# A helical minibinder against a Linum tenue S-protein homolog

The starting design is an 88-residue minibinder that lays two helices against its target, an S-protein homolog from Linum tenue.

Target sequence: MIIIMARPSDSMAAAVYITNLLSEEILTVHCQSKDDDLGGHAVAVGATYHWDFGTNLRTLFWCKLAIEDKRIFFVAYDDDSREPGFGSWAACDDRLYGMPQDRLPFLKALWT

Starting binder: MKKKKKRKKRLLKVLFSLLKEVQKKLPKNMSKKNQMKKQFLLLQMIGQVVIEAREKGIEDEEGIEKIAQKQKQKFLKKVEELNKKEKQ

Co-folded model of the target and the binder:
């Protein structure tokens, strides 16, 4: 039996990865889409938080990253974007980097 | 303060050099499912360099590079296994 509202599309699967590469701090991650609030997650140094989802619904996820007194807000996944690395991100002491497989990390956002 | 900032720079330098090195060797003809698995393995590799350096108190560039080369070999082996499974 197929549960229509619960099953991801068979046409495409995608994921977002958020890795904590900070030297000493736990990273708080809160991501959501129009339909889903994924809640807050604590990510230890060196660890990766991720989730998989279907992409046939024009998916958009945005995220808040937080450490002690600093925050980053950014778009973590956008079906309408074709820019590489938008689904894989690393929080470093200096900034947030996009982490593509086929080229060097790129600046995504600065801590505020 | 100077010591901590200098350690952070050495770590980041090794991590980005490691990424540059492995990206040249990655197989390009994998299914989308396996590309996502490969991405997770890549992130595990760099995460484990950070974890191990921190756990062992290793702060010098040479020491961090030694950890990086070990984690690189583990990563490449896992990717090779993933690539073999795709051909089955």
């Amino acid at each position: 039996m197929i549960i229509i509202m619960a099953r991801p599309s068979d046409s495409m699967a995608a994921a977002v990865y958020i890795t904590n590469l900070l030297s000493e701090e736990i990273l708080t991650v809160h991501c959501q889409s129009k339909d889903d609030d994924l809640g807050g997650h604590a990510v230890a140094v060196g660890a990766t938080y991720h989730w998989d989802f279907g992409t046939n619904l024009r998916t958009l996820f945005w995220c808040k990253l937080a450490i002690e007194d600093k925050r980053i807000f950014f778009v973590a996944y956008d079906d309408d974007s074709r820019e590489p690395g938008f689904g894989s991100w690393a929080a470093c002491d200096d900034r947030l980097y996009g982490m593509p497989q086929d080229r060097l990390p790129f600046l995504k956002a600065l801590w505020t | 303060m100077k010591k901590k900032k200098k350690r952070k720079k050495r770590l980041l330098k090794v991590l980005f050099s490691l990424l540059k090195e492995v990206q040249k060797k990655l197989p390009k003809n994998m299914s989308k499912k396996n590309q996502m698995k490969k991405q997770f393995l890549l992130l595990q590799m760099i995460g484990q360099v950070v974890i191990e350096a921190r756990e062992k108190g290793i702060e010098d560039e040479e020491g961090i590079e030694k950890i990086a080369q070990k984690q690189k070999q583990k990563f490449l082996k896992k990717v090779e296994e993933l690539n073999k499974k795709e051909k089955q």

Helix 1 runs mostly along target loops, from Glu24 and Asp93 to the stretch between Gln101 and Pro105. Helix 2 crosses the target's strands, covering Tyr17, Thr48, His50 and Ser88.

All structures here are computed, and each gain or loss reflects a prediction about the interface, not a measured affinity. Mutations are always in the binder, and each variant is built on and compared with the current lead, the best design so far.

## Helix 2 beside target Val45 and Gly46

I51K replaces an isoleucine that rests against target Gly46. Predicted affinity rises, and this variant becomes the current lead. Lys51 only grazes target Val45 and Gly46, but binder Val50 now meets target Leu21, and binder Arg54 meets target Val45. A flexible side chain may let this end of the helix settle better than branched isoleucine does.

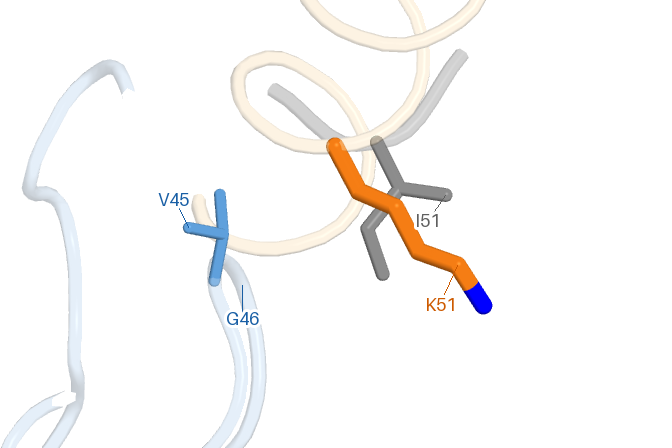
I51K beside target Val45 and Gly46, with the old side chain gray, the new one orange and target residues blue. These views use one predicted model apiece and draw its polar contacts as dashes; only those that persist from model to model count as bonds in the text.

K32I+V50L changes a lysine with no steady target contact and the valine on target Leu21. Predicted affinity is about the same, so the lead stays. Leu50 reaches target Val45 as well as Leu21, and Ile32 brushes the surface around target Met12, with no evident net benefit.

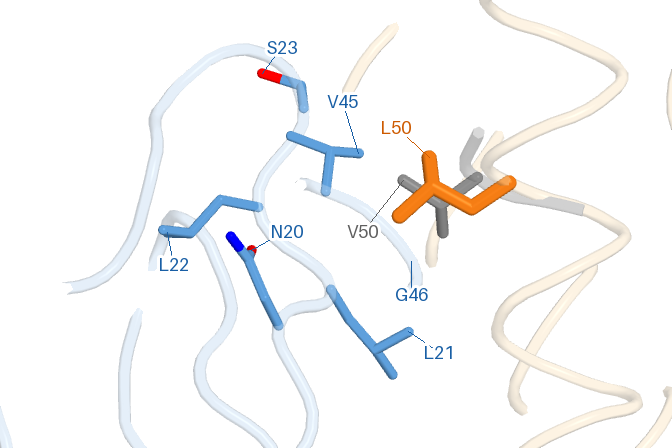
V50L near target Leu21, Ser23 and Val45.

K51W puts tryptophan where lysine skims target Val45 and Gly46. The result is a large predicted loss. The binder can no longer be placed reliably, perhaps because the rigid ring system finds no room so near the target backbone.

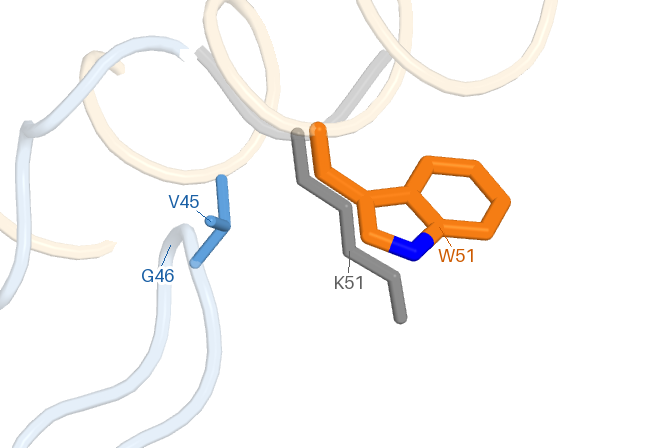
K51W beside target Val45 and Gly46.

In K20R+G47L, the original lysine lies against target Leu104, while the glycine lightly touches target Leu21 and Gly46. Predicted affinity falls sharply, and no dependable binding arrangement emerges. Glycine may permit a close approach that leucine blocks, although neither mutation is tested alone.

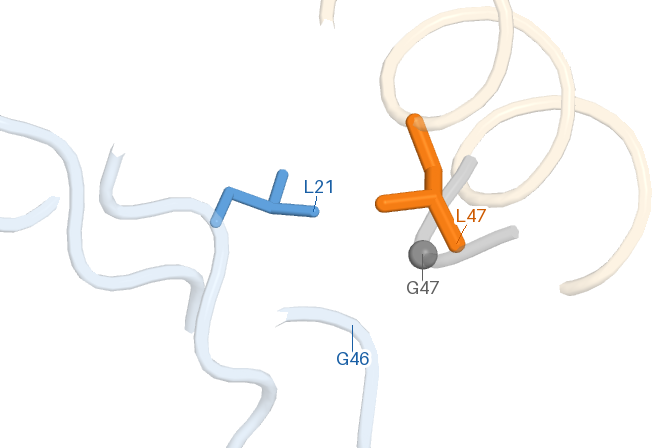
G47L with target Leu21 and Gly46.

## The center of the interface, around target Tyr17 and Ser88

L15I+Q39D alters a leucine at the fringe of target Leu21 and a glutamine that hydrogen-bonds to target Ser88 and the Met99 backbone. The pair is expected to reduce affinity greatly, and the modelled placement is uncertain. Aspartate is shorter, charged and lacks glutamine's hydrogen-bond donor, which plausibly matters here, though L15I may contribute.

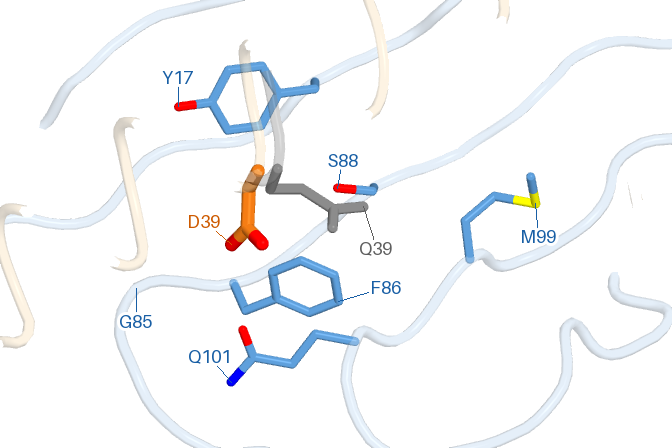
Q39D among target Tyr17, Ser88, Met99 and Gln101.

L43I swaps the leucine lying on target Tyr17 and Met99 for its isomer. Predicted affinity is far lower, with no trustworthy docked structure. Both residues are hydrophobic and equal in size, so shape is the likely cause: isoleucine branches closer to the backbone.

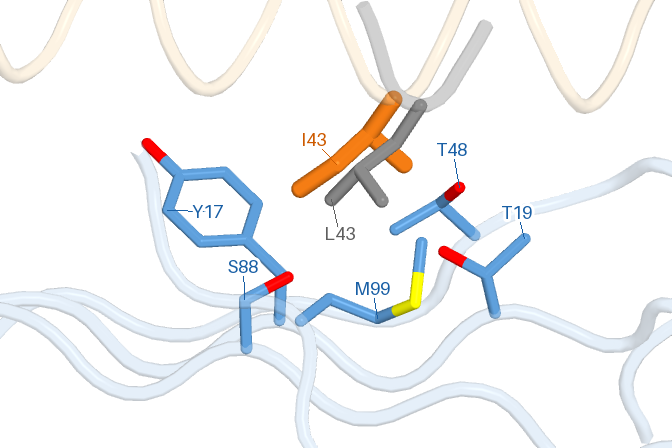
L43I near target Tyr17, Thr48 and Met99.

Q39N shortens the glutamine bonded to target Ser88 and Met99 by one carbon, keeping its amide. A large predicted loss follows. Asn39 touches target Gln101 but makes neither hydrogen bond, and binder Met36 loses contact with target Ala14 and Ala15. The site appears to need glutamine's reach as well as its polar tip.

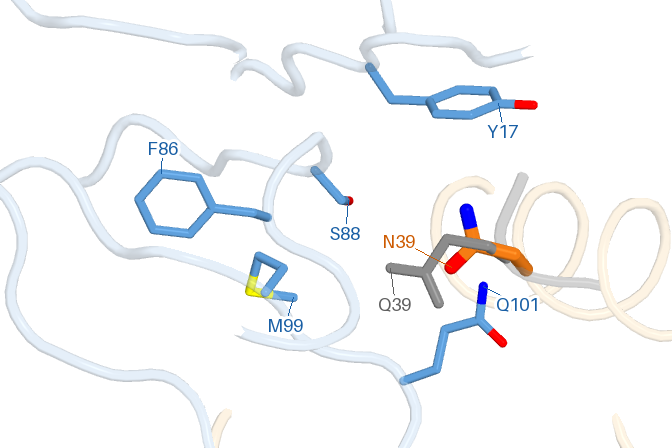
Q39N with target Ser88, Met99 and Gln101.

## The target's flanking loops

R7L+S17K+K20E+I58V changes an arginine salt-bridged to target Glu24, the lysine on target Leu104, and a serine and an isoleucine without steady target contacts. Predicted affinity falls. Glu20 still touches target Leu104, while the other new residues make no lasting contact. The missing salt bridge is a reasonable suspect, but its effect is not isolated.

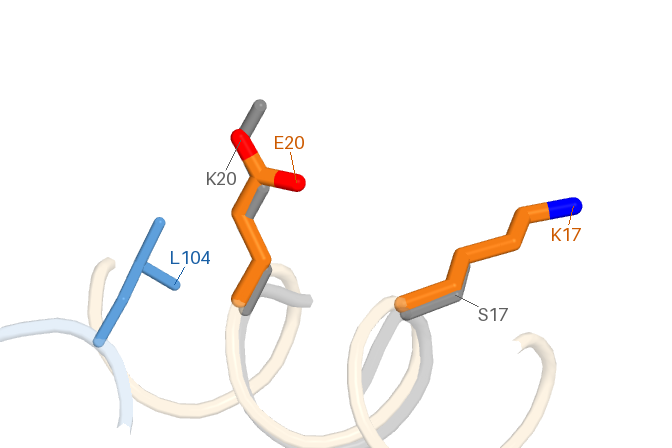
K20E and S17K, shown with target Leu104.

K32R+I46L replaces a lysine that has no stable partner on the target and an isoleucine against target Leu21. This brings a predicted gain, and both mutations are carried forward. Arg32 hydrogen-bonds to the backbone of target Ala13, while Leu46 stays on target Leu21. Arginine's reach and leucine's preference for helices could each help.

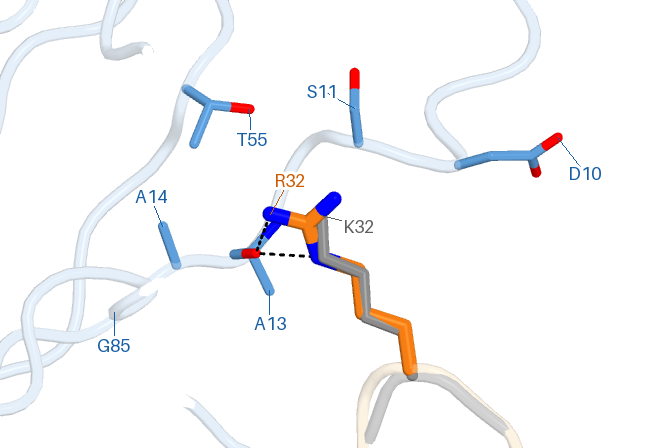
K32R near target Ser11, Ala13 and Ala14.

K8Q+Q23L+F40L+L42K spans both helices. Beforehand, Lys8 touches target Asp93, Gln23 bonds to the target backbone at Pro100, Gln101 and Arg103, Phe40 covers target Tyr17, Thr48 and His50, and Leu42 has no steady contact. Predicted affinity is higher, making this the current lead.

Gln8 and Leu40 keep their predecessors' partners. Leu23 now lies along target Asp102, Arg103 and Leu104, while Lys42 donates hydrogen bonds to the target backbone at Pro100 and Gln101. The loop may thus gain nonpolar cover without losing a polar partner, though no single mutation can take the credit.

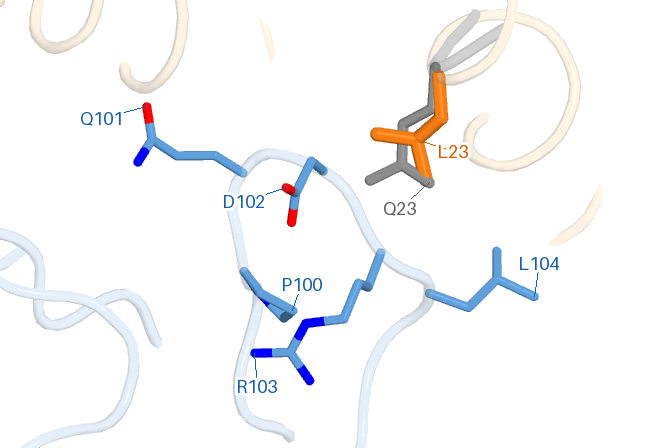
Q23L beside the target loop from Pro100 to Leu104.

## The start of helix 1 and the middle of helix 2

K4R+L43I combines a change to the lysine grazing target Glu24 with the isomer swap over target Tyr17 and Met99. The combination is expected to reduce affinity. Arg4 remains marginal, while Ile43 trades target Met99 for Thr48, and binder Met36 loses its backbone hydrogen bond to target Tyr17. Given the result for L43I alone, position 43 is the likelier cause.

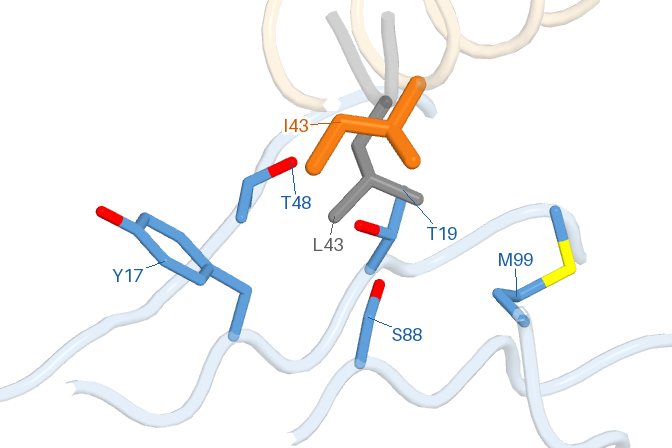
L43I among target Tyr17, Thr19, Thr48 and Met99.

K4L+L12F+L19I+L43A changes that same lysine and three leucines: Leu12 on target Cys92 and Tyr97, Leu19 on target Pro105, and Leu43 on target Tyr17 and Met99. Predicted affinity drops steeply. Phe12 keeps only target Tyr97, Ala43 scarcely reaches the target, and binder Gln39 loses its hydrogen bonds. Alanine probably leaves the center underfilled, with the other mutations possibly adding to the loss.

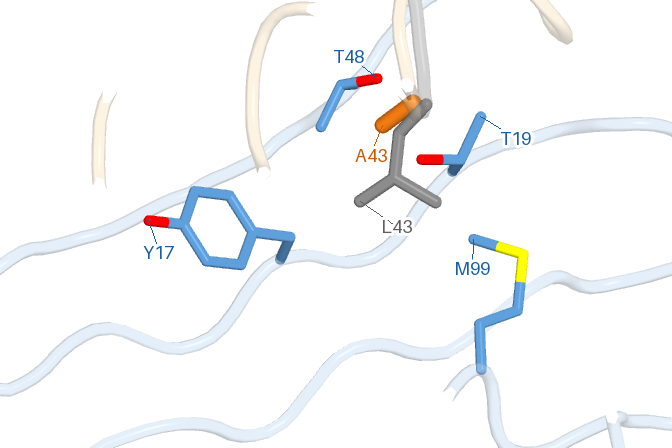
L43A with target Tyr17, Thr19, Thr48 and Met99.

K4E alone reverses the charge of the lysine near target Glu24. Predicted affinity is essentially unchanged, and the lead is kept. Glu4 has no persistent contact, while binder Arg54 forms a salt bridge with target Glu24. Position 4 seems peripheral, or the new bridge compensates.

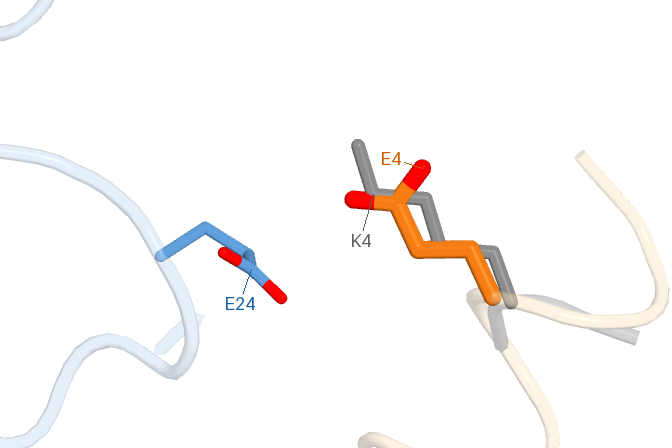
K4E and target Glu24.

## Along helix 2, from target Ala13 to the Gln101 loop

K42Y replaces the lysine bonded to the backbone of target Pro100 and Gln101. The outcome is a predicted loss. Tyr42 lacks those bonds and merely brushes target Met99 and Pro100, suggesting that a flexible amine suits these backbone carbonyls better than an aromatic ring does.

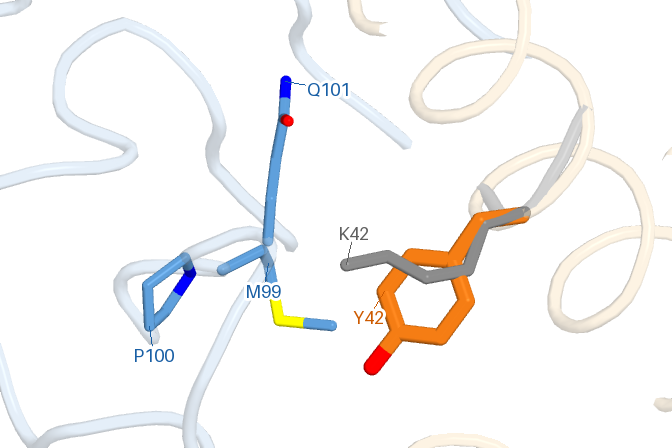
K42Y beside target Met99, Pro100 and Gln101.

R32G+Q35E+M36K+L46I lies entirely in helix 2. In the lead, Arg32 engages target Ser11 and Met12, Gln35 skims target Phe86 and Gln101, Met36 nestles against target Ala13, Asp52 and Phe86, and Leu46 meets target Leu21. Predicted affinity is lower for the variant. Gly32 loses its contacts, and Lys36 bonds to the target Ala13 backbone but leaves Asp52 and Phe86. New contacts, including Glu35 with target Gln101, apparently do not make up the difference.

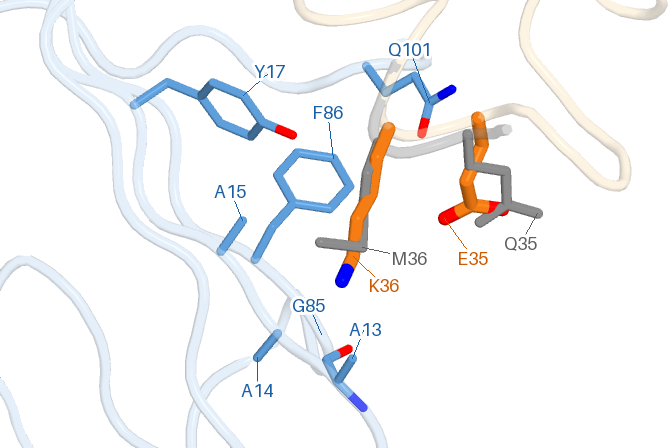
M36K and Q35E near target Ala13, Tyr17, Phe86 and Gln101.

F16N+L26F+K42Q+L46K alters the phenylalanine on target Tyr97 and Pro105, a loop leucine grazing target Gln101, the lysine bonded to that target loop, and the leucine on target Leu21. The predicted loss is large, and the binder's position is unresolved. Putting polar residues at hydrophobic contacts 16 and 46 is a plausible cause, but no reliable contacts are available to confirm it.

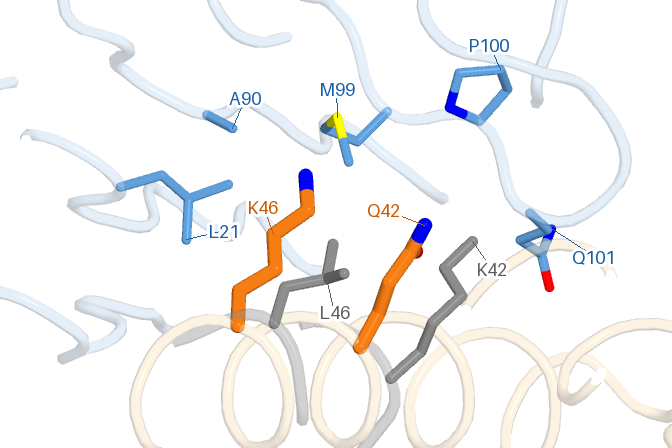
K42Q and L46K, laid onto the current lead's pose, with target Leu21, Pro100 and Gln101.

R32K+M36E+L46I+G47I changes the arginine at target Ser11, the methionine by target Asp52 and Phe86, and the leucine and glycine near target Leu21. Predicted affinity falls a long way, and no convincing complex forms in the model. Glu36 might repel target Asp52, and Ile47 might crowd the surface, as proposed for leucine at that position.

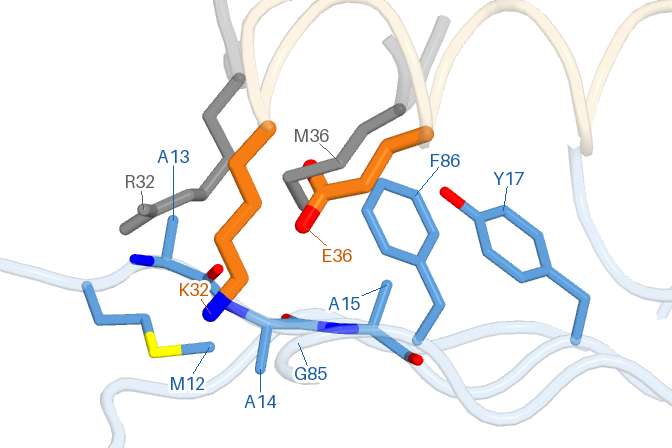
M36E and R32K, laid onto the current lead's pose, with target Met12, Ala13, Tyr17 and Phe86.

## The whole interface

The best design overall carries K8Q+Q23L+K32R+F40L+L42K+I46L+I51K. Its predicted affinity is far higher than that of the starting design, and its interface is modelled with confidence.

Final binder: MKKKKKRQKRLLKVLFSLLKEVLKKLPKNMSRKNQMKKQLLKLQMLGQVVKEAREKGIEDEEGIEKIAQKQKQKFLKKVEELNKKEKQ

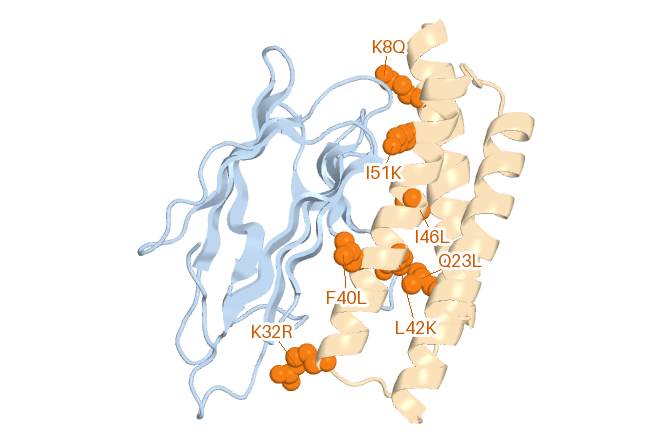
The final complex, with the target pale blue, the binder pale orange and side chains that differ from the start as orange spheres.

The predictions favor a closely fitted center on helix 2: glutamine at 39, long enough to bond to target Ser88 and Met99, and leucine at 43 against target Tyr17 and Met99. Single mutations also support lysine at 42, facing the target's loop backbone, and lysine at 51.

Evidence from combined mutations is less direct. It favors hydrophobic side chains at binder positions 12, 16, 19, 23, 36 and 46, arginine at 7 for target Glu24, arginine at 32 for the target backbone near Ser11, and glycine at 47. The predictions argue against shortening residue 39, using isoleucine or alanine at 43, or placing large aromatics at 42 or 51 and, more tentatively, against bulk at 47 or polar replacements at 16, 36 and 46.